The binder, a nanobody, covers a patch of helix, strand and loop on its target, a DUF4406 domain-containing protein from Bacillota. All structures and all shifts in binding described here come from computation, with nothing measured.

Target sequence: MKKLFISQPMRGKTDEEILAERADAVQSARDALGEEVEVIDSFFGTSDMSHALEYLGESLKLLARADIAYFAPGWNEARGCKIEHVCAEEYGIHHIDA

Starting nanobody: QVQLVETGGGLVQPGGSLRLSCTASGFTFSKNIMTWYRQAPGKQRELVAVIYPDGSQANYTDSVRGRFTISRDNTKNMVYLQMNSLKPEDTAVYYCNVHGSKSWGQGTQVTVSS

Numbering runs sequentially along each chain, without an antibody scheme, and every change is in the binder. At the start, framework residue L47 rests on the target's D31. In CDR2, V50 and Y52 lie against the target's A32, and N59 hydrogen-bonds to the nearby backbone. H99 in CDR3 reaches the target's S28. This design is the first running best.

What happens with P53I/G100V? P53 in CDR2 grazes the target's H94, and G100 in CDR3 brushes its S28, I96, D97 and A98. A large loss is predicted, with no reliable placement on the target. Proline and glycine both shape backbones, so branched replacements may distort the loops.

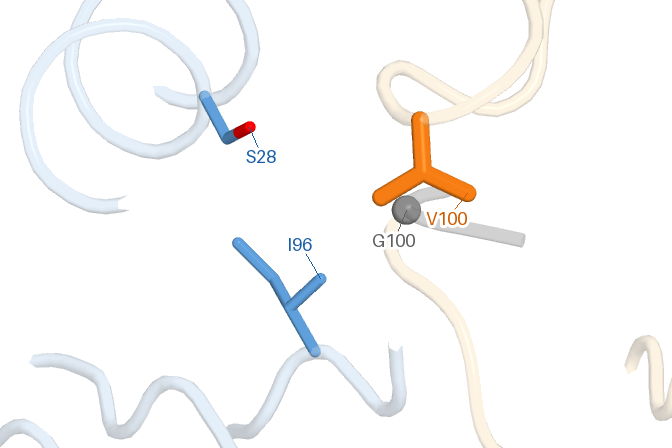
G100V near the target's S28 and I96, with old side chains gray, new ones orange and target residues blue in the close-ups. Here and below, any dashes link polar atoms that lie close in one sampled model; the discussion ignores those that don't recur across predictions.

How does I33M/Q57Y/S101P fare? I33 in CDR1 lightly meets the target's A32, I68, H95 and I96, while Q57 in CDR2 skims its H94 and S101 in CDR3 its D97. The design is predicted to bind far more weakly. Such faint contacts do not explain why, though proline could constrain CDR3.

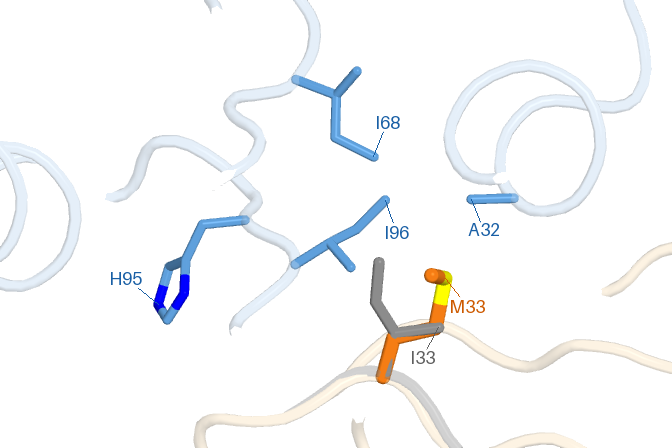
I33M laid onto the earlier pose, near the target's A32, I68, H95 and I96.

What about N32Y/H99T? N32 in CDR1 just reaches the target's D97. H99 hydrogen-bonds to the target's S28, including its backbone, and rests on its A32 and I96. The pair is expected to hurt badly, and the binding position becomes uncertain. Threonine is probably too short to replace the histidine ring.

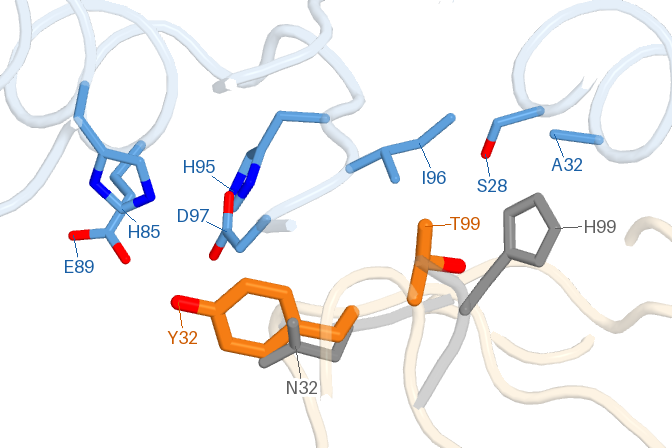
N32Y/H99T over the earlier pose, with the target's S28, A32, I96 and D97.

What does V50K/G100E do? V50 sits against the target's A32, and G100 lies loosely by its I96 and D97. These changes are predicted to be very harmful. No dependable complex emerges, perhaps because lysine brings charge to a nonpolar contact, or because glutamate lands beside an aspartate.

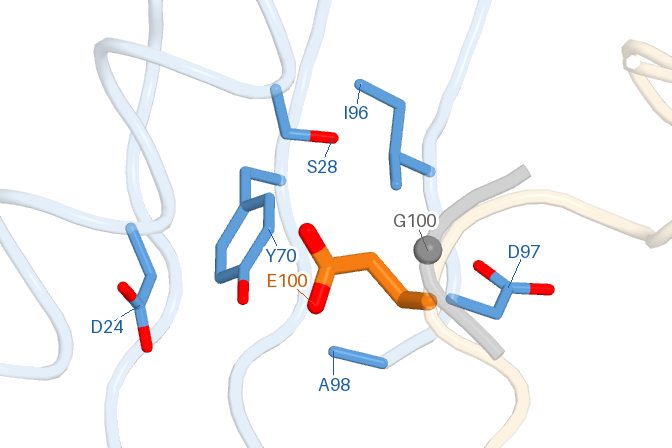
G100E on the earlier pose, near the target's S28, I96 and D97.

Where does I33A/Y52L lead? I33 lies lightly over the target's A32, I68, H95 and I96. Y52 presses on the target's A32 and H94 and hydrogen-bonds to the A32 backbone. The result is a steep predicted loss, without a trustworthy structure. Both side chains shrink, which may leave the interface underfilled.

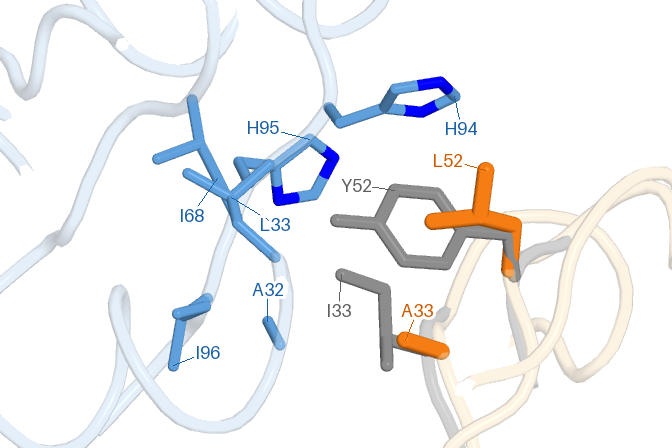
I33A/Y52L over the earlier pose, with the target's A32, L33, I68 and H94.

How about V50N/H99L/K102Y? V50 and H99 share the target's A32, H99 also bonds to its S28, and K102 in CDR3 has no lasting contact. Much weaker binding is predicted, with no clear docking position. Leucine's side chain cannot hydrogen-bond, and polar asparagine may suit the alanine poorly.

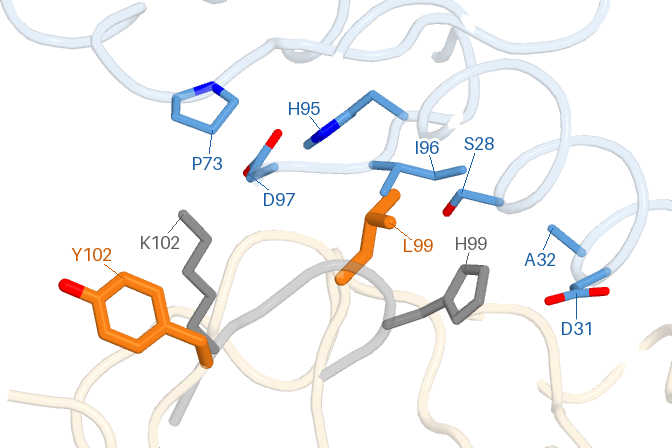
H99L/K102Y on the earlier pose, near the target's S28, A32 and I96.

What follows from Y52L/P53K/N59V? Y52 and P53 both meet the target's H94, and Y52 and N59 hydrogen-bond to its backbone at A32, with N59 also reaching L33. The trio is expected to hurt greatly. The binder finds no convincing position, possibly because CDR2 loses a ring, a rigid proline and an amide together.

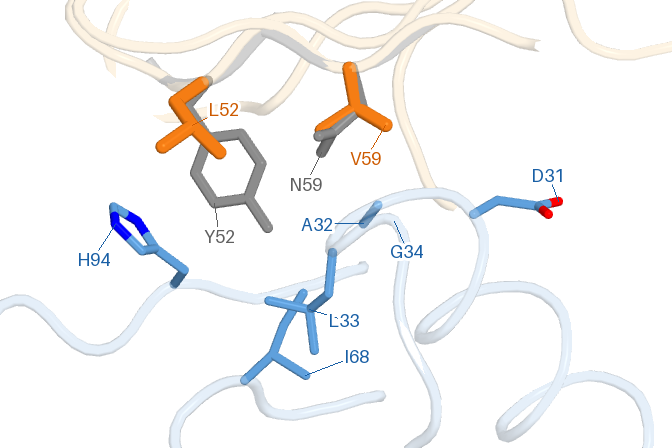
Y52L/N59V over the earlier pose, with the target's A32, L33 and H94.

What is the effect of Y52M/N59I/H99M? The three original residues supply all the starting hydrogen bonds, to the target's S28, A32 and L33. A heavy loss is predicted, and the complex is left in doubt. These nonpolar replacements probably cannot satisfy the target's backbone, though none is tested alone.

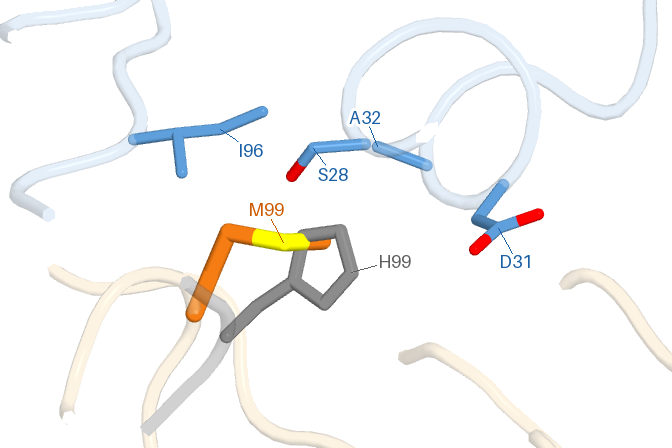
H99M on the earlier pose, beside the target's S28, D31, A32 and I96.

What comes of K31R/Y52F? K31 in CDR1 only grazes the target's E89 and H95, while Y52 touches its A32 and H94 and bonds to the A32 backbone. This design is predicted to bind more tightly and becomes the running best. R31 lies against the target's E89 and forms a salt bridge with it. F52 gives up the hydrogen bond but keeps both packing partners and adds the target's L33. Arginine's reach and a less polar ring could each contribute.

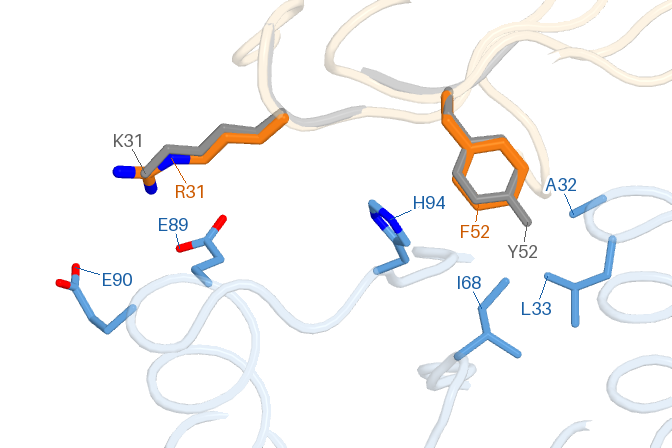
K31R/Y52F among the target's A32, L33, E89, E90 and H94.

What happens with N32Y/A58T/S101G? N32 and S101 each brush the target's D97, and A58 in CDR2 makes no steady contact. The changes are expected to help, and all three are carried forward in the new running best.

Y32 rests on the target's H95 and D97 and hydrogen-bonds to D97, while T58 and G101 hold no lasting contact. N59 trades its backbone bonds to the target's A32 and L33 for one to D31, and now touches G34. H99 also meets the target's D31. R31 stops packing against the target's E89 but forms salt bridges with both E89 and E90. Tyrosine is the likeliest contributor, though it is not isolated, which suggests that H99T drove the earlier predicted loss with N32Y.

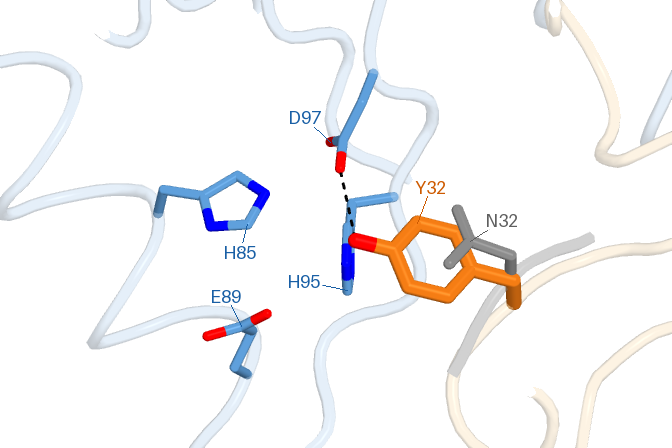
N32Y near the target's H85, E89, H95 and D97.

How does R31K/Y32R/F52Y fare? R31 pairs with the target's E89 and E90, Y32 engages its H95 and D97, and F52 covers its A32, L33 and H94. Binding is predicted to be far weaker, so the running best stands. K31 loses both salt bridges and merely skims the target's H95. R32 gains a salt bridge to the target's D97 but leaves H95. Y52 regains its backbone bond but leaves the target's L33, and N59 loses the target's G34. The new polar bonds apparently cannot repay those losses.

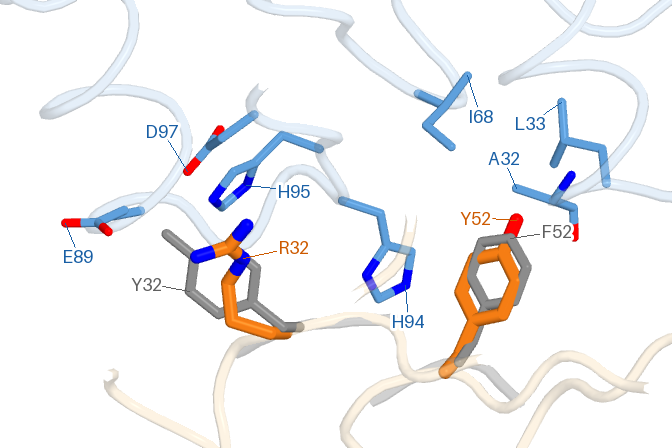
Y32R/F52Y with the target's A32, L33, H94, H95 and D97.

What about R31Y/F52L/H99T? R31 holds the target's two glutamates, F52 its A32, L33 and H94, and H99 its S28, D31, A32 and I96. The outcome is a large predicted loss, with no credible placement. Removing a positive charge and two rings plausibly loosens several anchors at once.

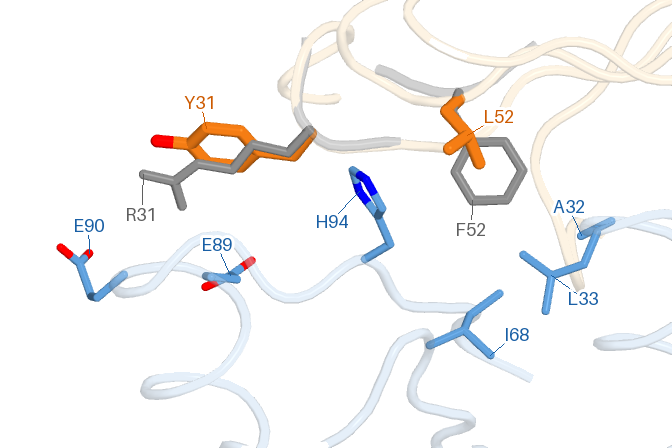
R31Y/F52L over the earlier pose, near the target's A32, E89, E90 and H94.

What does F52G/P53V/N59Y do? F52 and P53 both rest on the target's H94, and N59 bonds to its D31 backbone while touching L33 and G34. The set is predicted to be severely harmful, leaving the complex ill-defined. Glycine probably opens a gap, and tyrosine may be too bulky for the asparagine's place.

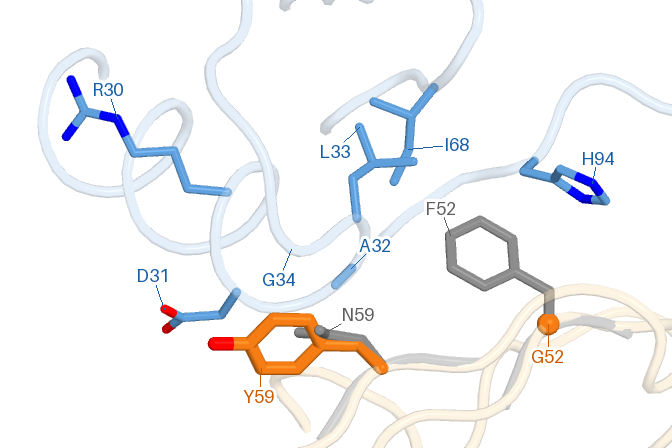
F52G/N59Y on the earlier pose, with the target's D31, A32, L33, G34 and H94.

Where does R31Q/Y32L/H99F lead? R31, Y32 and H99 make polar bonds to the target's E89 and E90, D97, and S28, respectively. The design is expected to bind much more weakly and has no reliable docking position. Glutamine lacks the charge and the other two lack hydrogen-bonding side chains, so bulk alone seems insufficient.

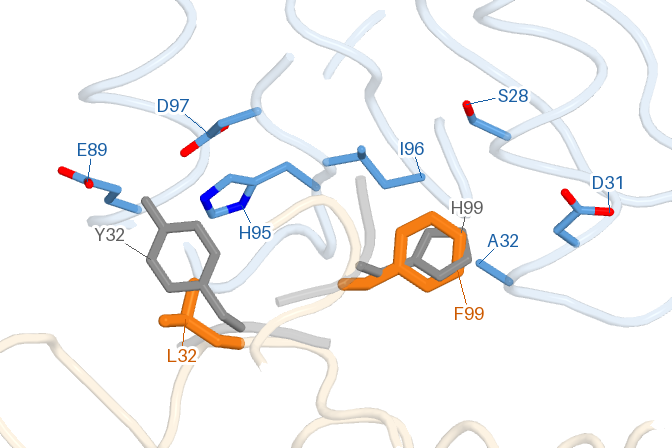
Y32L/H99F near the target's S28, A32, H95, I96 and D97.

How about V50M/P53S/H99E? V50 contacts the target's A32, P53 its H94, and H99 its S28, D31, A32 and I96. A sharp loss is predicted, with the placement again uncertain. Glutamate may be repelled by the target's D31, while methionine could crowd the site and serine loosen CDR2.

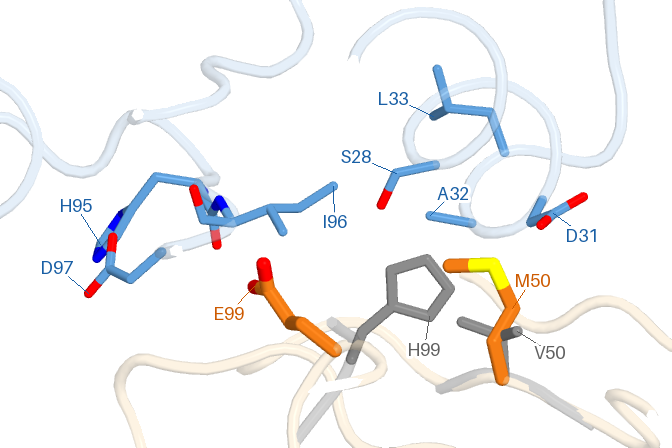
V50M/H99E over the earlier pose, with the target's S28, D31, A32 and I96.

What comes of I33V/G100H? I33 lightly touches the target's A32, I68 and H94 through I96, and G100 grazes its I96 and D97. The pair is expected to hurt a great deal, and no dependable structure results. These light contacts explain little, but position 100 may have no room for a side chain.

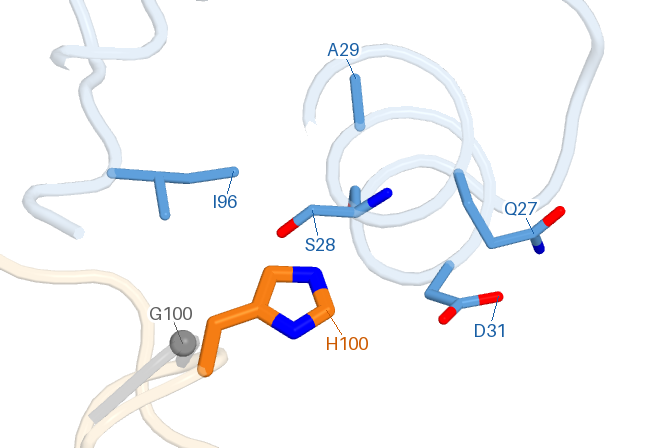
G100H on the earlier pose, near the target's S28, D31 and I96.

The best design overall carries K31R/N32Y/Y52F/A58T/S101G. It is predicted to bind far more tightly than the starting nanobody, with a confidently modelled interface.

Final sequence: QVQLVETGGGLVQPGGSLRLSCTASGFTFSRYIMTWYRQAPGKQRELVAVIFPDGSQTNYTDSVRGRFTISRDNTKNMVYLQMNSLKPEDTAVYYCNVHGGKSWGQGTQVTVSS

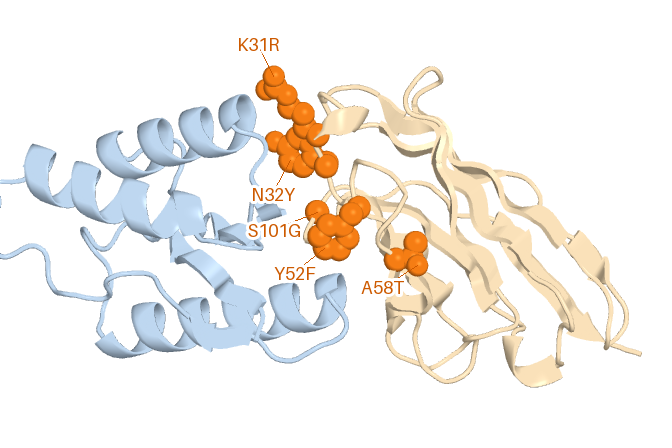
The whole final complex, with the target pale blue, the binder pale orange and the changed side chains as orange spheres.

For this target, the predictions favor arginine at binder position 31, facing the target's E89 and E90, and tyrosine at 32, lying on its H95 and bonding to D97. They favor a nonpolar aromatic ring at 52 over the target's A32, L33 and H94, with L47, V50 and P53 providing compact nonpolar contacts nearby. Binder N59 offers an amide to the target's backbone, and H99 combines packing with hydrogen bonds to the target's S28.

The predictions argue against replacing H99, N59, V50, P53 or I33, removing the ring at 52, or adding a side chain at 100. Because changes always come in groups, these warnings are patterns across designs, and the share of any single change remains uncertain.